Mutations in a minibinder against a DUF6455 domain-containing protein

The site on this DUF6455 domain-containing protein from Rhodobacterales mixes nonpolar side chains with acidic and basic ones across a largely helical surface. A binder has to cover the nonpolar parts without burying a charge that has no partner, while holding its own fold. All structures and binding outcomes described here come from calculation, not from experiment.

Target sequence: MSGALNRMMSDFRRRQRVRHAMFDHLGIDITDEQAPAHFDELRDTLVACNRCNCTDTCARWIAQGHPGTPHFCRARTAFQKLELASAARPRLREAAE

Starting binder, 81 residues: EEALLRLVEEHLRPIEEADARGEQPPLVSPAAFVEAPDEHDLGRNPSYSAESRARFREAFDRYYRLEKRAARRSGGRWSNQ

Computed backbone of the complex, before any changes:
């Protein structure tokens, strides 16, 4: 395969690394049991990040520690919903103590 | 659509096989999940049955679990602890 294919696969990995970094940045932790209920949000982040032309800017935004999601993110609503779903989970565990 | 579901299965099979052996999964192309029906058209397009949508969702859940596991192996981040 050509060098163009290698660049496409490297771009895919880079974009997904930034997406995963955004999950960590927002404290997103959707368990395997929760995932079916959040299909739309999870897929929206995958699709948007893979099509993103702002990946390097997003990575820098995360590294600089800015709170929340970037204003230019096409999946902003999806990330916000996943963040809320993740926040609800720790309360359930704490209450059990 | 059966052709879409077959493409998804072809992408998932090598990833699942590597994961079952405890190996780092091969490079994943998300074509089936990125070029699947428009995110807002899944429920509106009469060409996509509820059954096909359910099978697609199940495949996506399998992919999600695999990508989480792969991320943990490579860096130990993304909801790791």
């Amino acid at each position: 395969m050509s060098g163009a294919l290698n660049r496409m696969m490297s771009d895919f990995r880079r974009r997904q690394r930034v997406r995963h970094a955004m999950f960590d940045h927002l404290g997103i932790d959707i368990t395997d049991e929760q995932a079916p209920a959040h299909f739309d949000e999870l897929r929206d982040t995958l699709v948007a990040c893979n099509r993103c032309n702002c990946t390097d800017t997003c990575a820098r935004w995360i590294a600089q520690g800015h709170p929340g999601t970037p204003h230019f993110c096409r999946a902003r609503t999806a990330f916000q919903k996943l963040e809320l779903a993740s926040a609800a989970r720790p309360r359930l565990r704490e209450a059990a103590e | 659509e059966e052709a879409l579901l077959r493409l998804v299965e072809e992408h998932l099979r090598p990833i699942e096989e590597a994961d079952a052996r405890g190996e780092q999964p091969p490079l994943v192309s998300p074509a089936a999940f990125v070029e699947a029906p428009d995110e807002h058209d899944l429920g509106r397009n009469p060409s996509y049955s509820a059954e096909s949508r359910a099978r697609f969702r199940e495949a996506f859940d399998r992919y999600y679990r695999l990508e989480k596991r792969a991320a943990r192996r490579s860096g130990g981040r993304w909801s790791n602890q």

The binder initially meets the target through its second and third helices and its C-terminal tail. Each mutant is built from and compared with the working design, the best one up to that point. Residues belong to the binder unless identified as the target's.

Leu27→Lys with Lys68→Ile is predicted to weaken binding greatly. Leu27, in helix 2, grazes target Phe12 and Arg13, while Lys68, in helix 3, forms a salt bridge with target Asp32 and a hydrogen bond to the backbone of target Ile30. The mutant cannot be placed reliably on the target. Isoleucine can make neither polar interaction, and lysine brings positive charge near an arginine, so either mutation could be responsible.

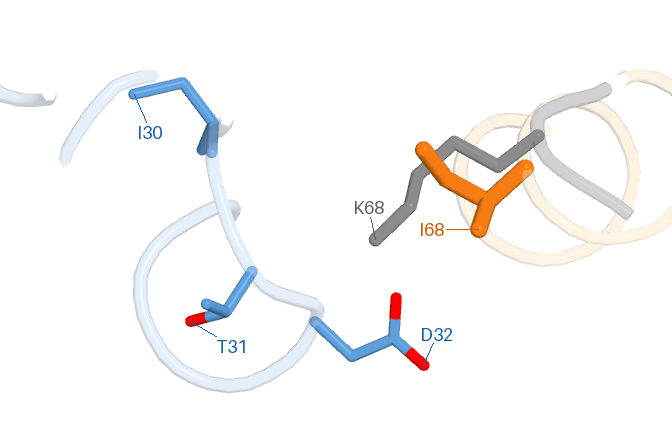
Lys68→Ile beside target Ile30, Thr31 and Asp32, with the old side chain gray, the new one orange and target residues blue. Throughout, dashed lines are the polar contacts of just the one model drawn; only those that persist from model to model count as bonds in the text.

Arg77→Phe is expected to reduce affinity. Arg77, in the tail, only brushes target Asp24, yet its replacement leaves the binding mode uncertain. An aromatic ring may suit this polar setting poorly, though so light a contact explains little.

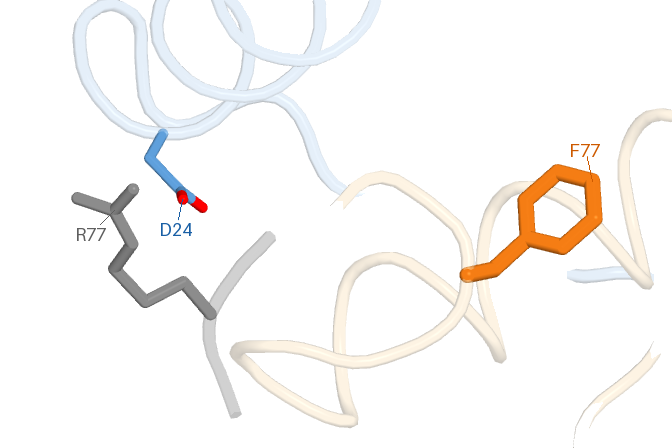
Arg77→Phe near target Asp24.

For Glu39→Pro with Arg65→Gln, predicted binding is much weaker, and no dependable complex emerges. Glu39 has no persistent partner on the target, but it lies in helix 2, which proline could distort. Arg65, in helix 3, rests against target Asp32, and glutamine removes its complementary charge. The two effects cannot be separated.

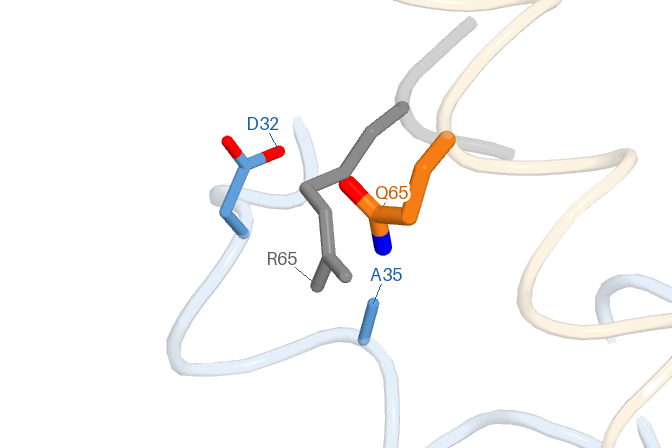
Arg65→Gln with target Asp32 and Ala35.

Glu35→Arg leaves predicted binding about the same and is not kept. Neither side chain at this helix 2 position engages the target consistently, which probably explains why reversing the charge is tolerated.

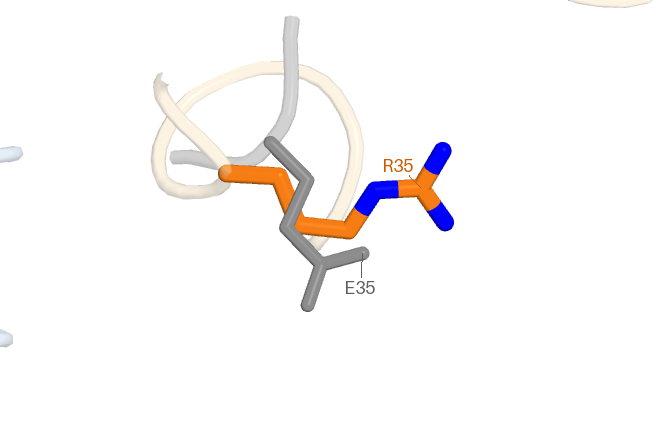
Glu35→Arg, with no target residue close enough to draw.

Pro30→Ala with Ala31→Leu is expected to enhance affinity, and the mutant becomes the working design. Both positions are in helix 2. Ala30 preserves the proline's contact with target Phe12, while Leu31 reaches target Met8 and Phe12, which the shorter alanine did not. Leu27 and Val34 also settle against that phenylalanine, and Arg72 gains a salt bridge with target Asp29. Fuller coverage of a nonpolar patch is a likely cause, although alanine may also steady the helix.

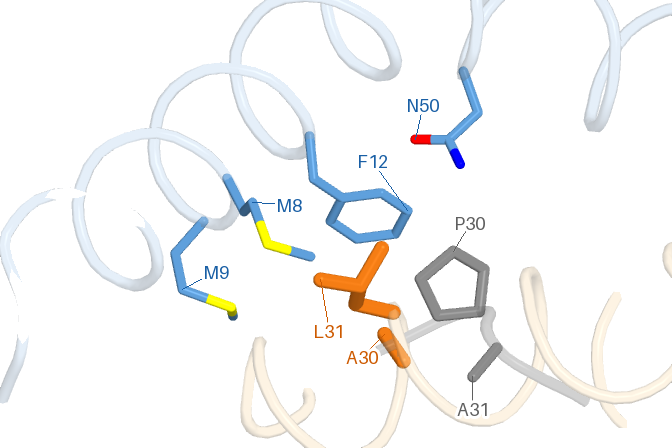
Pro30→Ala and Ala31→Leu with target Met8, Met9, Phe12 and Asn50.

Glu35→Arg with Tyr63→Glu is strongly disfavored by the calculation, which finds no reliable placement. Glu35 now just reaches target Asn50, and Tyr63, in helix 3, lies against target Leu46. Because Arg35 alone was tolerated in the earlier design, suspicion falls on Glu63, which puts a carboxylate where a ring covered a leucine.

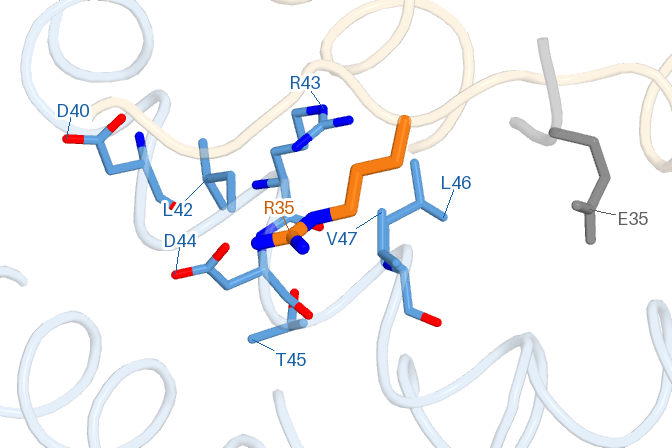
Glu35→Arg with target Asp40 and the stretch from Leu42 to Val47.

Val34→Arg is predicted to weaken binding sharply. This helix 2 valine nestles among target Phe12, Leu46 and Asn50, and the mutant has no well-defined binding mode. A long, charged side chain probably cannot be accommodated in this mostly nonpolar space.

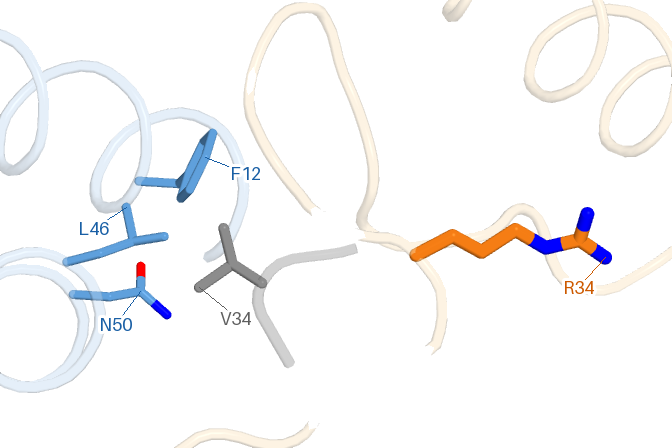
Val34→Arg among target Phe12, Leu46 and Asn50.

Asp41→Asn with Arg57→Gln has little effect on predicted affinity and is not adopted. Asp41, in the loop after helix 2, forms a salt bridge with target Arg43, whereas asparagine only skims target Arg43 and Asp44. In helix 3, Gln57 gives up the arginine's salt bridge with target Asp40, but stays against target Phe39 and adds a hydrogen bond to the backbone of target Pro36. These salt bridges appear dispensable, or the new bond compensates for them.

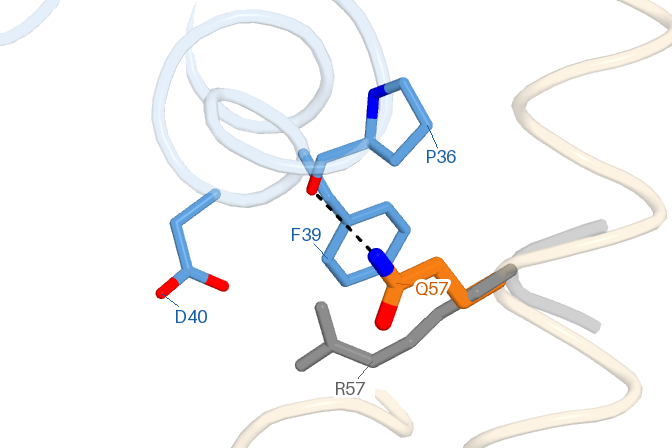
Arg57→Gln with target Pro36, Phe39 and Asp40.

With Arg65→Pro and Gln81→Leu, predicted binding is weaker. Pro65 still touches target Asp32, and the terminal residue 81 has no lasting contact in either form. Glu67 and Ala71 gain nonpolar contact with target His20, but Arg44 loses its salt bridge to target Asp40 and Tyr63 leaves target Leu46. Proline may disturb helix 3, besides removing a positive charge next to an aspartate, though its effect is not isolated.

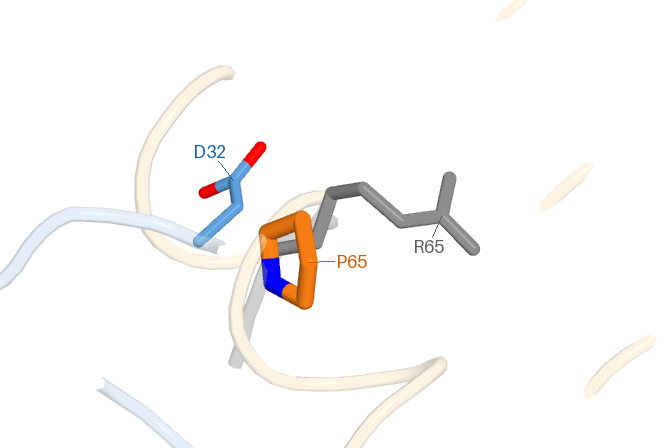
Arg65→Pro beside target Asp32.

Ser79→His is essentially neutral in the calculation and is set aside. Ser79, in the tail, makes a backbone hydrogen bond to target Asp24 and touches target Asp29, while histidine holds neither contact. This attachment therefore seems to contribute little.

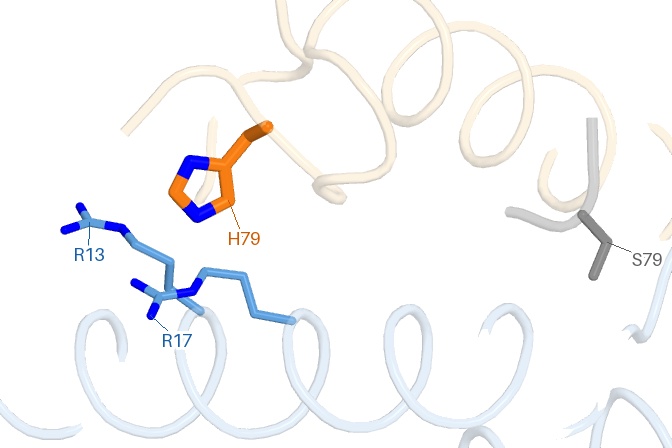
Ser79→His with target Arg13 and Arg17.

Glu35→Arg with Ser79→Ala is predicted to strengthen binding, and both mutations are carried forward. Arg35 loses the glutamate's faint contact with target Asn50. Ala79 keeps the serine's interactions with target Asp24 and Asp29, as a backbone hydrogen bond needs no side-chain hydroxyl. Elsewhere, Arg44 comes against target Arg43, while Phe56 leaves that residue and Tyr63 leaves target Leu46. These contacts do not explain the gain, and neither mutation can be credited alone.

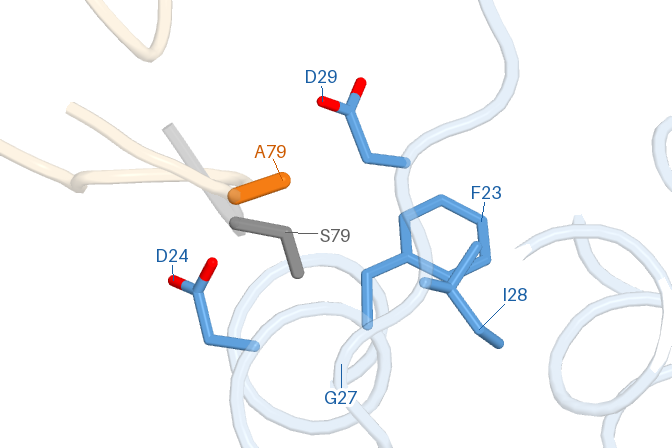
Ser79→Ala with target Phe23, Asp24, Gly27, Ile28 and Asp29.

Pro37→Phe is favored by the calculation and joins the working design. The backbone at this helix 2 position retains its hydrogen bond to target Arg43, while the side chain exchanges target Val47 for target Phe39. Leu31 extends to target Met9, Tyr63 returns to target Leu46, and Glu67 lies closer against target His20. Phe56 moves off target Phe39, and Trp78 releases target Phe23 and Asp24. Contact between the aromatic rings plausibly outweighs these losses, and removing a helical proline may help.

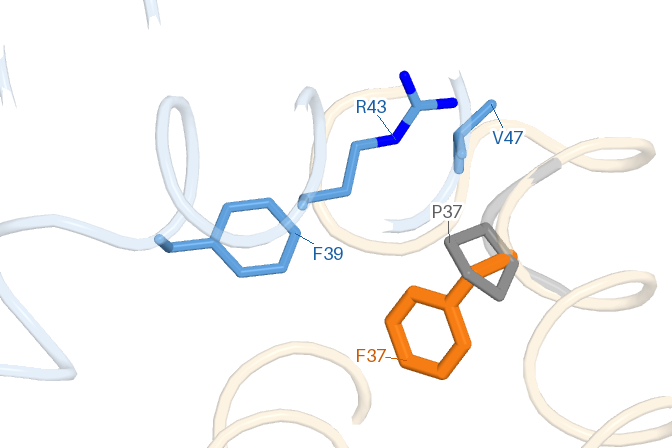
Pro37→Phe with target Phe39, Arg43 and Val47.

Leu27→Tyr with Leu42→Ile is expected to reduce affinity. Tyr27 touches the same target residues as leucine, Met9, Phe12 and Arg13, so its bulk brings no new partner. In the loop, Ile42 replaces a marginal contact with target Phe39 by a backbone hydrogen bond to target Arg43. Trp78 recovers its lost contacts, but Arg44 slips off target Phe39 and Glu67 loosens against target His20. Either a crowded helix 2 face or a shifted loop could account for the result.

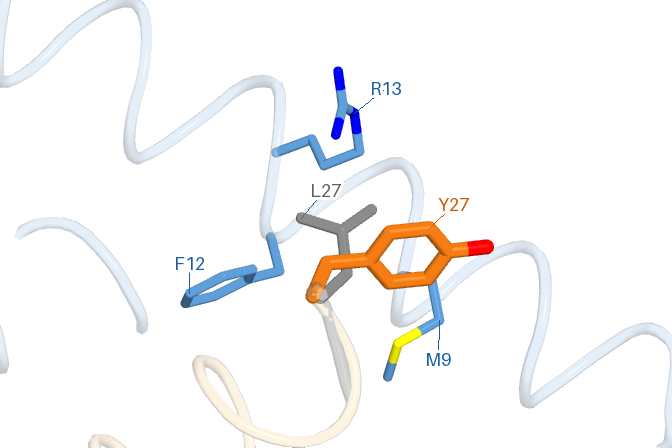
Leu27→Tyr against target Met9, Phe12 and Arg13.

Asp61→Leu produces no clear change in predicted binding and is not retained. Asp61, in helix 3, touches target Pro36, and leucine reaches target Ala35 as well. Trp78 regains target Phe23 and Asp24, but Tyr64 loses side-chain packing with target Ile30, as does Glu67 with target His20. The gains and losses may simply cancel.

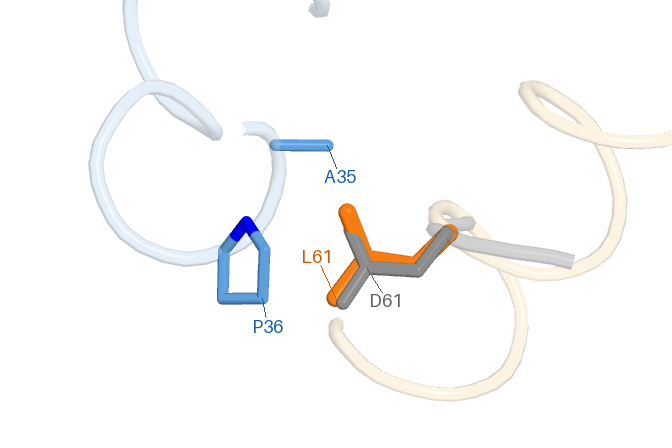
Asp61→Leu with target Ala35 and Pro36.

Arg44→Met with Arg57→Lys is disfavored by the calculation. From the loop, Arg44 forms salt bridges with target Asp40 and Asp44 and lies along target Phe39 and Arg43. Methionine keeps the packing and relieves the like-charge approach to target Arg43, but cannot pair with the aspartates. Lys57 remains against target Phe39, while Trp78 gains target Phe23 and Glu67 eases away from target His20. The lost salt bridges are the likelier cause, although the lysine may contribute.

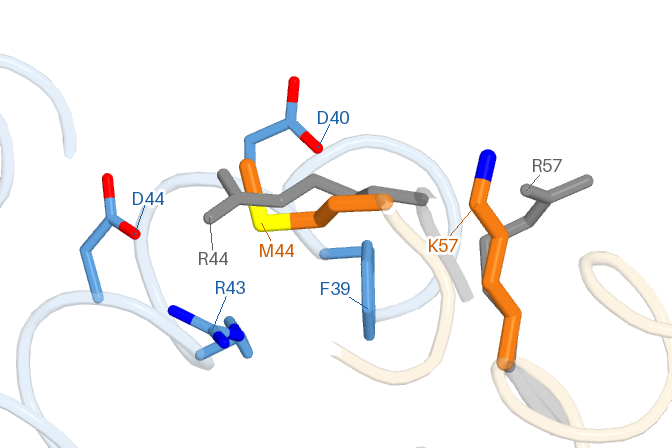
Arg44→Met and Arg57→Lys with target Phe39, Asp40, Arg43 and Asp44.

For Glu1→Gln, predicted binding is stronger, and the mutation is carried forward. It removes a negative charge at the N-terminus, where neither residue maintains contact with the target. The interface offers no explanation for the gain.

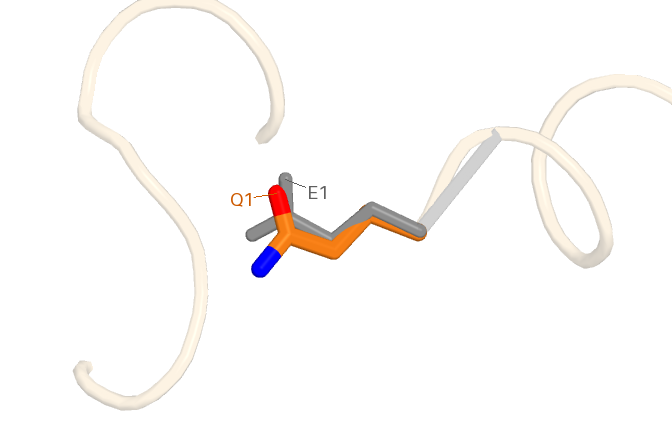
Glu1→Gln, with no target residue close enough to draw.

Gly43→Ile with Glu67→Asn is expected to reduce affinity substantially. In helix 3, Asn67 keeps a hydrogen bond to target His20 but lacks the glutamate's salt bridge with target Arg19. In the loop, Ile43 presses against target Phe39, which glycine scarcely reached. Asp38 gains contact with target Arg51, but Arg44 loses its hold on target Asp40 and Arg43. The missing charge pair and a loop distorted by a branched side chain are both plausible causes.

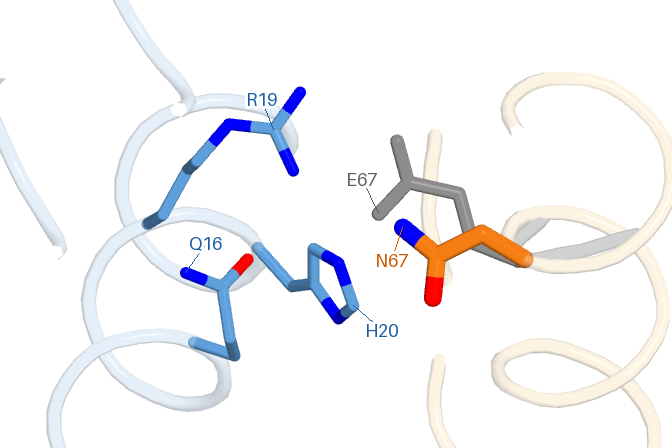
Glu67→Asn with target Gln16, Arg19 and His20.

Arg57→Leu with Arg77→Asn is predicted to weaken binding considerably. Leu57 stays against target Phe39. Asn77, unlike the unengaged arginine, touches target Arg17 and His20 and donates a hydrogen bond to the backbone of the former. Val28 gains target Met9, and Asp61 loses target Pro36. These changes do not account for so large a decline, though both arginines may matter for overall charge or conformation.

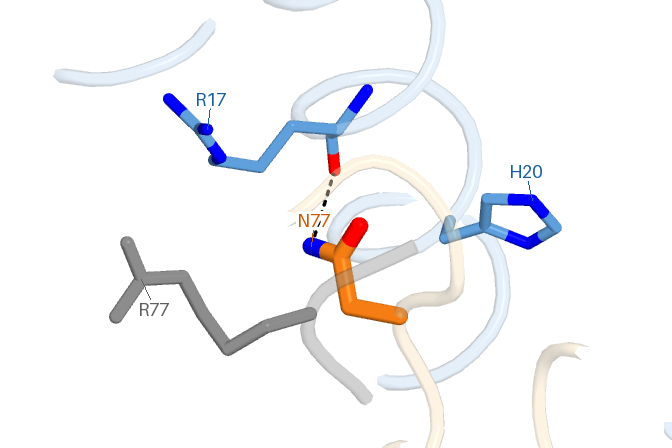
Arg77→Asn with target Arg17 and His20.

Asn80→Ser leaves predicted affinity essentially unchanged and is not kept. Neither small polar residue ties this part of the tail to the target, and a new contact between Val28 and target Met9 brings no evident benefit.

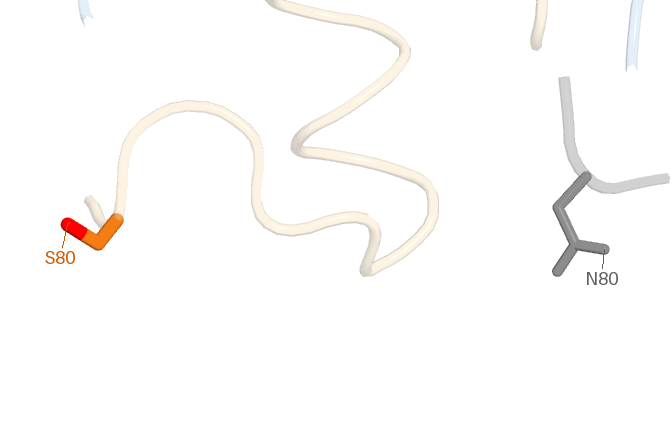
Asn80→Ser, with no target residue close enough to draw.

The best design overall carries Glu1→Gln, Pro30→Ala, Ala31→Leu, Glu35→Arg, Pro37→Phe and Ser79→Ala. Its predicted binding is much stronger than that of the starting binder, and its interface is modelled with confidence.

Final sequence: QEALLRLVEEHLRPIEEADARGEQPPLVSALAFVRAFDEHDLGRNPSYSAESRARFREAFDRYYRLEKRAARRSGGRWANQ

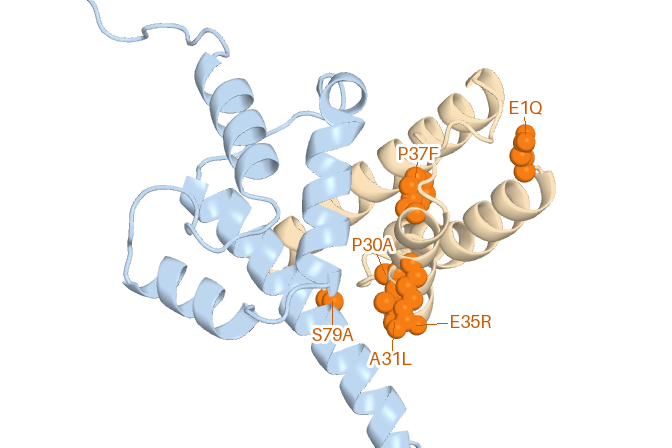
The final complex, with the target pale blue, the binder pale orange and side chains that differ from the start as orange spheres.

The predictions favor a binder that covers two adjoining nonpolar areas. Around target Met8, Met9 and Phe12, helix 2 supplies aliphatic side chains: Leu27, Ala30, Leu31 and a compact Val34. Across target Phe39, Leu42 and Leu46, the aromatic Phe37, Phe60, Tyr63 and Tyr64 form the cover, although Phe60 and Tyr64 were never varied.

At the margins, the favored design pairs Arg44 with target Asp40 and Asp44, Glu67 with target Arg19 and His20, and Lys68 with target Asp32 and the backbone of target Ile30. Support for each comes from double mutants and is therefore provisional. Positions 41, 61 and 80 appear more tolerant.

The calculation argues against arginine at position 34 and phenylalanine at position 77. Less directly, it disfavors charge at positions 27 and 63, new prolines within the helices, and a branched residue in place of Gly43. Added contacts alone do not ensure stronger predicted binding, and the clearest structural gains come from fitting nonpolar side chains against target Phe12 and Phe39 while leaving the surrounding charge pairs in place.